Tuning a minibinder against Helicobacter pullorum Cas2

The starting design was a 68-residue minibinder that laid a strand and two helices against the CRISPR-associated endoribonuclease Cas2 from Helicobacter pullorum.

Target sequence: MNYLITYDIKSNKKRKKVSDFLDGYGLRVNLSVYECQLTKKALKEIKTNLKKILNRKTDSIRLYRICKNCNNKSKSIGKGKEPFAPIDLNF

Starting binder: MSALERTRRLYRRLARRFLKSEVEVFDLNDDEEEVEVSAGGPGMAEILRQLRAFLFRQARRAEEEEAQ

Structure prediction before any mutation:
Amino acid sequence: MNYLITYDIKSNKKRKKVSDFLDGYGLRVNLSVYECQLTKKALKEIKTNLKKILNRKTDSIRLYRICKNCNNKSKSIGKGKEPFAPIDLNF
Amino acid sequence: MSALERTRRLYRRLARRFLKSEVEVFDLNDDEEEVEVSAGGPGMAEILRQLRAFLFRQARRAEEEEAQ
């Protein structure tokens, strides 16, 4: 399972704890951005540990599960228009 | 290579992957409000806009650290 993990953590101490923790699971590709290949077990560990660290009022942690050949969702076909902003592929 | 150039290349690579994929999004800070977005669905453009905004915000932070 391919995941992109992004985080915006106010506390420098907590932010370091998150990066040190994620170094055991994947590669840092940018400041506060990790790419990881995770098993179901590893994903559960990450969610559990990061929830203990984050401050829900000030911090954000987002996980993007990326599946190239996942056909579990037949409704991904026939997509509507983008409601808010253009897709910006040439930045 | 500058932080902005690295960020632009990263975003283009990730955006291409996202557009060819099914992507599910989970925000850990809001456990009771999990968001699921299908590949190329109505929410993909917004997800990419949010990712782009985040990446470039981090690129500005990195440039400020290099300037010190």

The binder's strand and the following loop, E22 to L28, paired backbone to backbone with the target strand running from I61 to C67. Its first helix set L14 and F18 against a hydrophobic patch formed by the target's L4, Y64 and I66. Its second helix reached the same patch with I47 and L51, rested F54 on target T6 and Y7, and offered R57 and R61 to target D8. All structures and effects here were computed by modelling and comparing complexes, and none was measured.

1. The first mutant combined L14->E, L48->F and R57->H, and its predicted affinity fell sharply. Binder E14 still lay on target L4, but it brought a negative charge close to target E35. H57 kept a hydrogen bond to target D8 in place of a salt bridge, position 48 had no lasting contact, and the binder shifted. Both charge changes looked unfavorable, though their costs could not be separated.

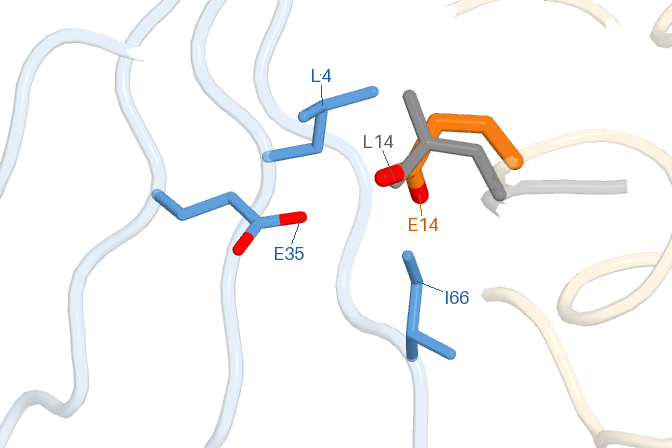
L14->E beside target L4, E35 and I66, with the old side chain gray, the new one orange and target residues blue. In every panel, a dashed line is a polar contact in that particular model; the description keeps to bonds found in a majority of the models.

2. With F26->L and D30->R, the design was expected to be a stronger binder. L26 kept the strand's backbone hydrogen bond to target L63 and gained contact with target K47 as the binder resettled. Loop position 30 only grazed target R56 before and after. The leucine may have fitted better, but neither swap was tested alone. Both were carried forward.

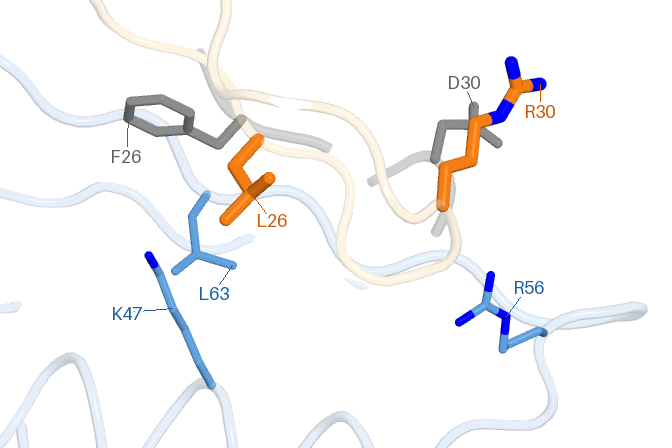
F26->L and D30->R with target K47, R56 and L63.

3. Introducing L14->Q and E22->F into the best design so far greatly decreased predicted affinity. Binder L14 had rested on target L4, while E22 had paired with the backbone of target C67 and touched C70. The mutant could not be placed reliably, so its contacts were unknown. A polar side chain on the hydrophobic patch was again a plausible cause.

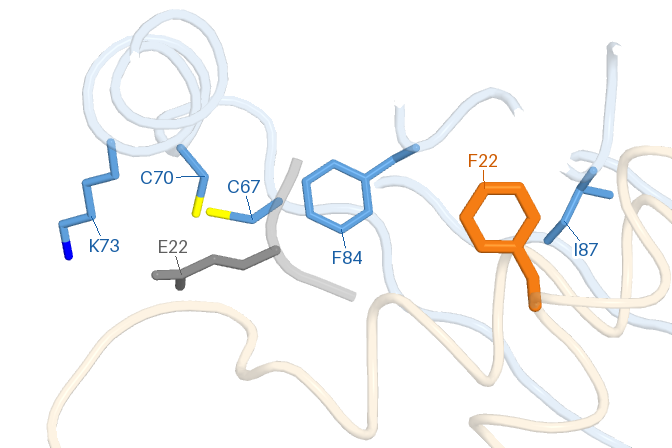
E22->F overlaid on the earlier complex, near target C67, C70 and K73.

4. Next came N29->S, F54->Q and Q58->V, and predicted affinity increased. On the second helix, Q54 retained the phenylalanine's contact with target T6 and Y7, reached D8, and hydrogen-bonded to T6 and S60. V58 settled against target D8 and L31, where the glutamine had made only glancing contacts. S29 exchanged contact with target S60 for a backbone hydrogen bond to R56. The binder also shifted, and its R57 regained a salt bridge to target D8. Glutamine seemed suited to this hydroxyl-lined spot, and valine to the neighboring leucine, but the gain belonged to the set, which became the best design so far.

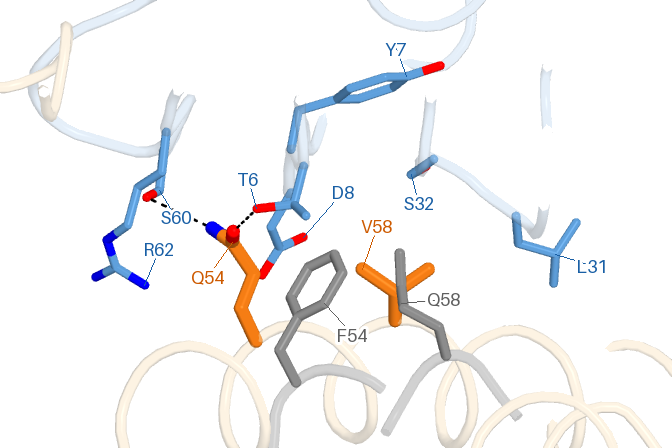
F54->Q and Q58->V among target T6, Y7, D8, L31 and S60.

5. The swaps L10->I, E22->R and D31->S left predicted affinity about the same. Binder I10 touched target N30 but lost V29 and V33, and S31 gave up a salt bridge to target R56. R22 made the same contacts with target C67 and C70 as the glutamate had. A new backbone hydrogen bond from binder R30 to target R56 may have offset the losses. None of these swaps was kept.

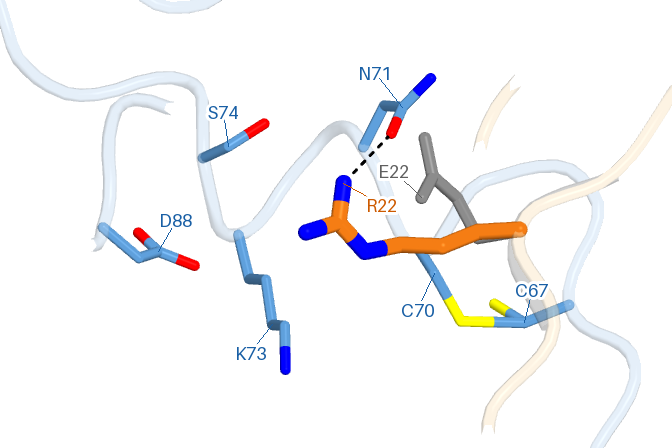
E22->R near target C67, C70 and K73, with the old binder overlaid on the new complex.

6. A mutant carrying L26->F, A39->P and Q54->T was expected to bind about as well as the best design so far. The restored F26 contacted target K47 and L63 just as leucine had, weakening the case that leucine explained the earlier gain. P39 stayed clear of the target. T54 traded the glutamine's contacts for a hydrogen bond to target R62, which suggested that the bonds to target T6 and S60 were replaceable.

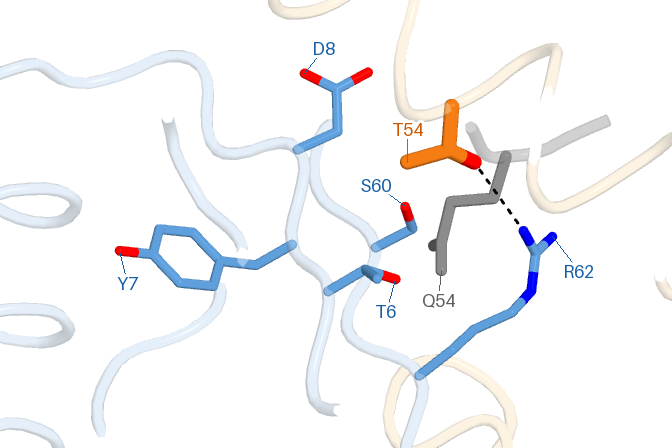
Q54->T with target T6, Y7, D8, S60 and R62.

7. Combining S29->A, Q50->E and Q54->T made little difference to predicted affinity. A29 kept the hydrogen bond to target R56, as a backbone interaction needs no serine hydroxyl. E50 replaced a backbone hydrogen bond to target R62 with a salt bridge, while T54 only brushed target T6 and D8. Binder E24 also lost its salt bridge to target R65, so gains and losses may have cancelled.

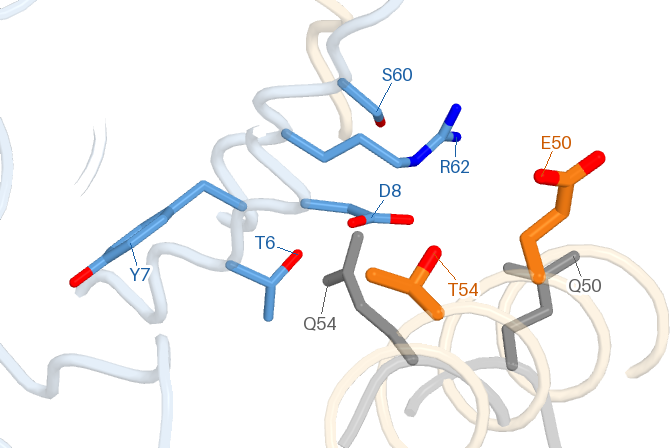
Q54->T and Q50->E with target T6, D8, S60 and R62.

8. Predicted affinity held roughly level with L19->V, D31->E and E32->R. Binder position 19 had no stable contact either way. In the loop, E31 lost the salt bridge to target R56, and R32 left target K51, which the glutamate had paired with. These ion pairs apparently contributed little, as is common where water competes for the charges.

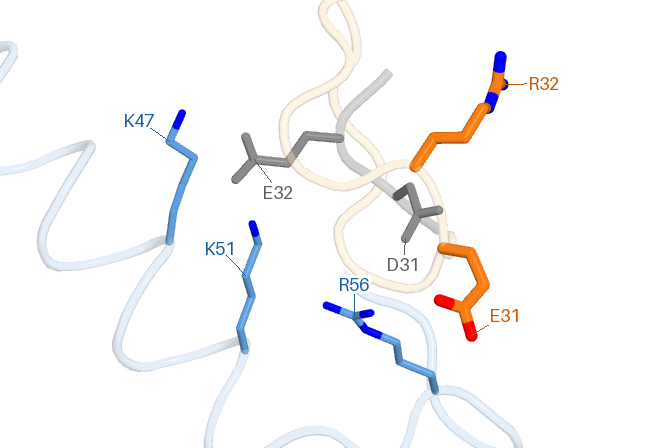
D31->E and E32->R near target K47, K51 and R56.

9. The pair F18->N and D27->Q gave what was expected to be a much weaker binder. F18 had covered target L4, Y64 and I66, whereas the small, polar asparagine hardly reached I66. Q27 lost the aspartate's salt bridge and close contact with target R62, and the binder moved. Uncovering the hydrophobic patch was probably costly, although the lost charge could have mattered too.

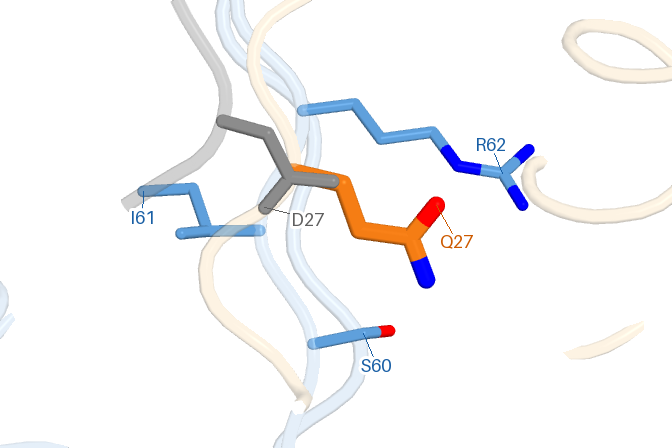
D27->Q beside target S60, I61 and R62.

10. After V25->Q and Q54->Y, predicted affinity decreased steeply, and no dependable binding mode emerged. Binder V25 had lain against target Y64, so glutamine would have put another polar group on the patch. Tyrosine could not reproduce the bonds of Q54 to target T6 and S60, but threonine had managed without them and the starting design had accommodated phenylalanine there. That made position 25 the likelier culprit.

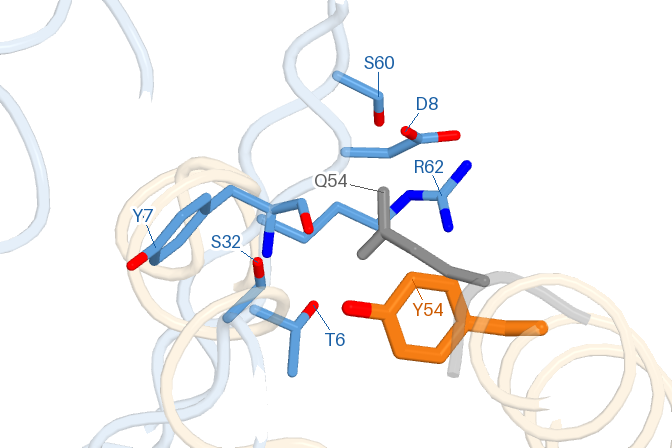
Q54->Y overlaid on the earlier complex, among target T6, Y7, D8 and S60.

11. S21->F, L26->R and V58->K together were expected to make a far weaker binder. The modelled placement was too uncertain to read contacts from. Arginine at binder position 26 would have faced target K47, a like charge, and lysine at 58 would have replaced the valine lying against target D8 and L31. F21 added bulk where serine had only skimmed target I66 and C67. Any of these could have contributed.

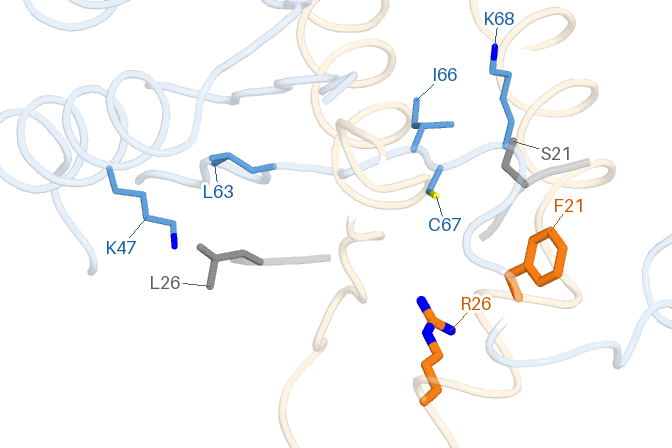
L26->R and S21->F overlaid on the earlier complex, near target K47, L63, I66 and C67.

12. The mutant with E24->D, E32->A and R61->K showed a large decrease in predicted affinity and had no trustworthy docked structure. The original binder residues had formed salt bridges with target R65, K51 and D8, respectively, and E24 had also paired with the backbone of R65. Since the first two bridges had been lost before with little effect, they did not explain the drop well. Aspartate's poor strand propensity or lysine's shorter reach might have contributed.

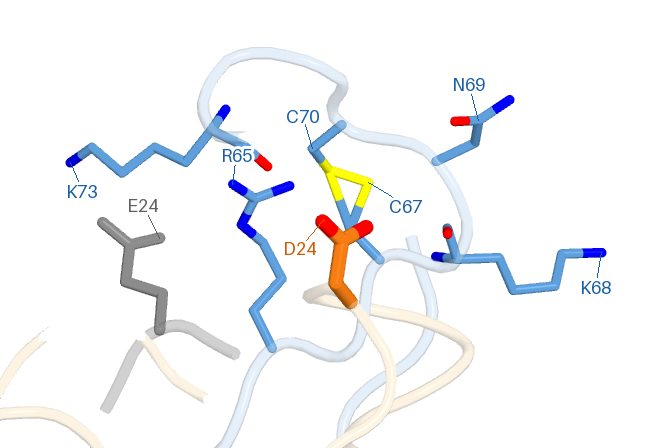
E24->D overlaid on the earlier complex, near target R65, C67 and K68.

13. With L28->M and G40->A, predicted affinity was essentially unchanged. Binder M28 occupied the same pocket between target K47, L50, K51, I61 and L63, and kept the backbone hydrogen bond to I61. Position 40 remained off the interface. The pocket appeared to accept either flexible hydrophobic side chain.

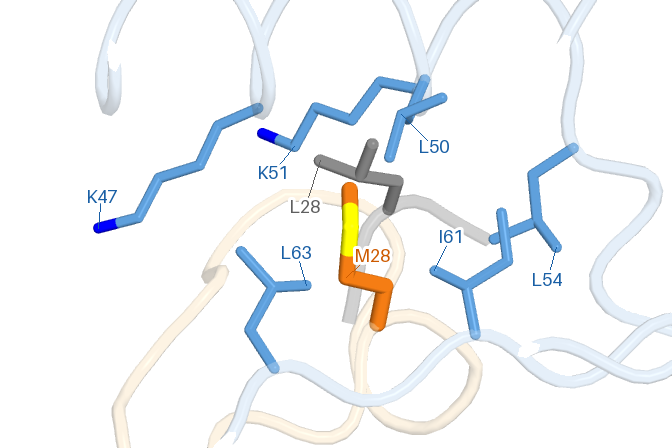
L28->M among target K47, L50, K51, I61 and L63.

14. Swapping L14->H and Q54->N lowered predicted affinity substantially. H14 stayed on target L4 and even hydrogen-bonded to target E35. The shorter N54 held target T6 but lost the glutamine's other contacts, and binder Q50 lost its bond to target R62. Threonine at 54 had been tolerated with similar losses, so suspicion fell on position 14, where every polar replacement had accompanied a large drop.

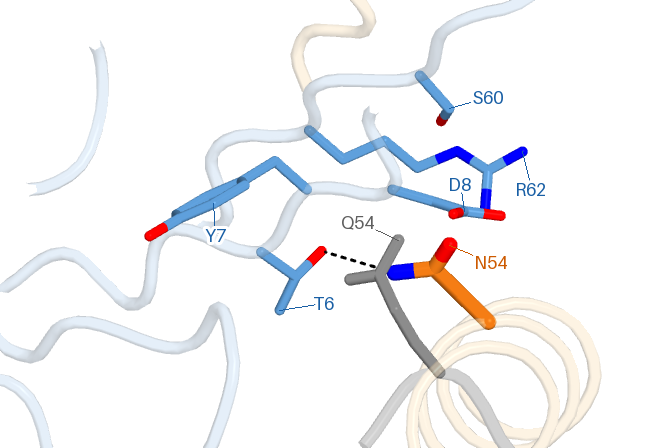
Q54->N with target T6, Y7, D8, S60 and R62.

15. The combination L26->Q, G40->W and G41->W was expected to be a much weaker binder, and its position on the target was unresolved. Glutamine removed the hydrophobic side chain that had lain along target K47. Neither binder glycine had held a target contact, but replacing both with tryptophan could have distorted their loop or crowded the target.

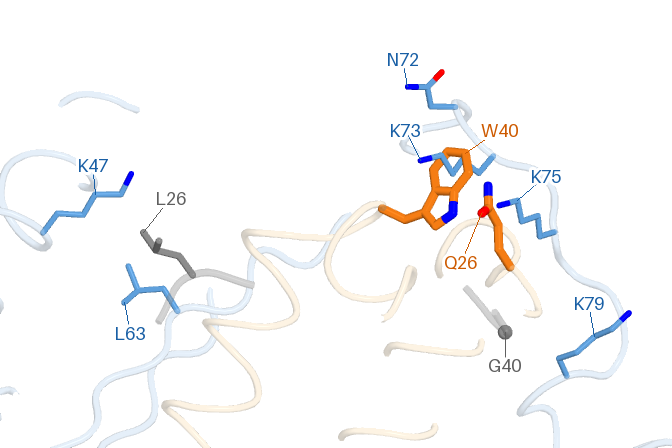
L26->Q and G40->W overlaid on the earlier complex, with target K47, L63, K73 and K75.

16. L19->F with S29->D brought no appreciable change in predicted affinity. Binder position 19 again stayed off the target. D29 exchanged the backbone bond to target R56 for contact with S60 and a hydrogen bond to the backbone of I61. Binder R17 also picked up a salt bridge to target E35, without net benefit.

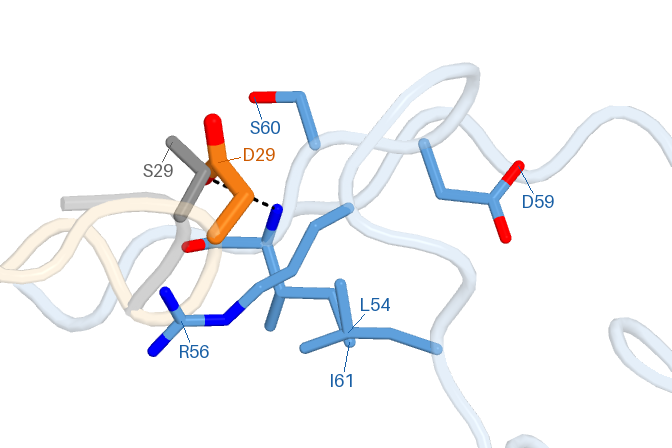
S29->D near target R56, S60 and I61.

17. With R17->L, L19->E and E22->R, predicted affinity increased. On the first helix, R17 had only grazed target N2 and I66, whereas L17 nestled against I66, K68 and F84. E19 made no lasting contact, and R22 preserved the contacts with target C67 and C70. Elsewhere, binder Q54 gained a bond to the backbone of target S60, while binder R57 came close to the like-charged target R62. Extending the hydrophobic contact was the most plausible cause, since E22->R had already appeared in a neutral mutant, though L17 was never isolated. All three swaps were kept.

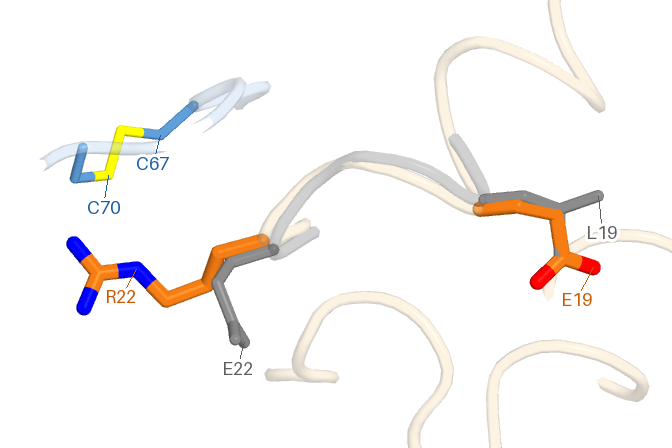
E22->R and L19->E with target C67 and C70, the old binder overlaid on the new complex.

18. The mutant bearing I47->V and Q50->D was expected to be neither a stronger nor a weaker binder than the best design so far. V47 still touched target Y64, and D50 kept the backbone hydrogen bond to target R62. Both shorter side chains seemed adequate, but neither was adopted.

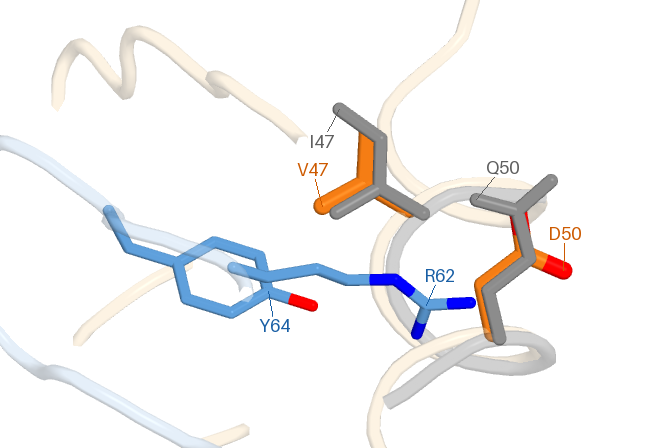
I47->V and Q50->D with target R62 and Y64.

The best design overall was mutant 17, which carried R17->L, L19->E, E22->R, F26->L, N29->S, D30->R, F54->Q and Q58->V. Its interface was modelled with confidence, and it was expected to be a far stronger binder than the start.

Final binder: MSALERTRRLYRRLARLFEKSRVEVLDLSRDEEEVEVSAGGPGMAEILRQLRAQLFRVARRAEEEEAQ

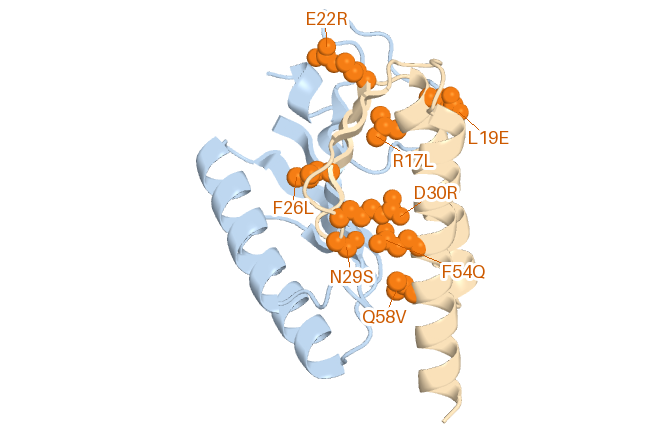
The whole final complex, with the target pale blue, the binder pale orange and side chains that differ from the start as orange spheres.

For this target, the predictions favored a binder strand paired along target I61 to C67, with hydrophobic side chains covering target L4, Y64, I66 and F84. Binder L14, L17, F18, V23, V25, I47 and L51 supplied that cover. Leucine or phenylalanine served at binder position 26, and leucine or methionine at 28. On the second helix, the favored arrangement had glutamine or threonine at 54, valine at 58, and arginines at 57 and 61 facing target D8. Binder positions 19 and 29 were permissive, and the loop salt bridges from 31 and 32 appeared dispensable.

The predictions most consistently disfavored polar or charged replacements at binder positions 14 and 26, and mutants with polar residues at 18 or 25 fared poorly too. Shortening binder E24, neutralizing D27 and putting bulk at G40 and G41 also warranted caution. Because every mutant combined swaps, these preferences remained inferences from groups of changes.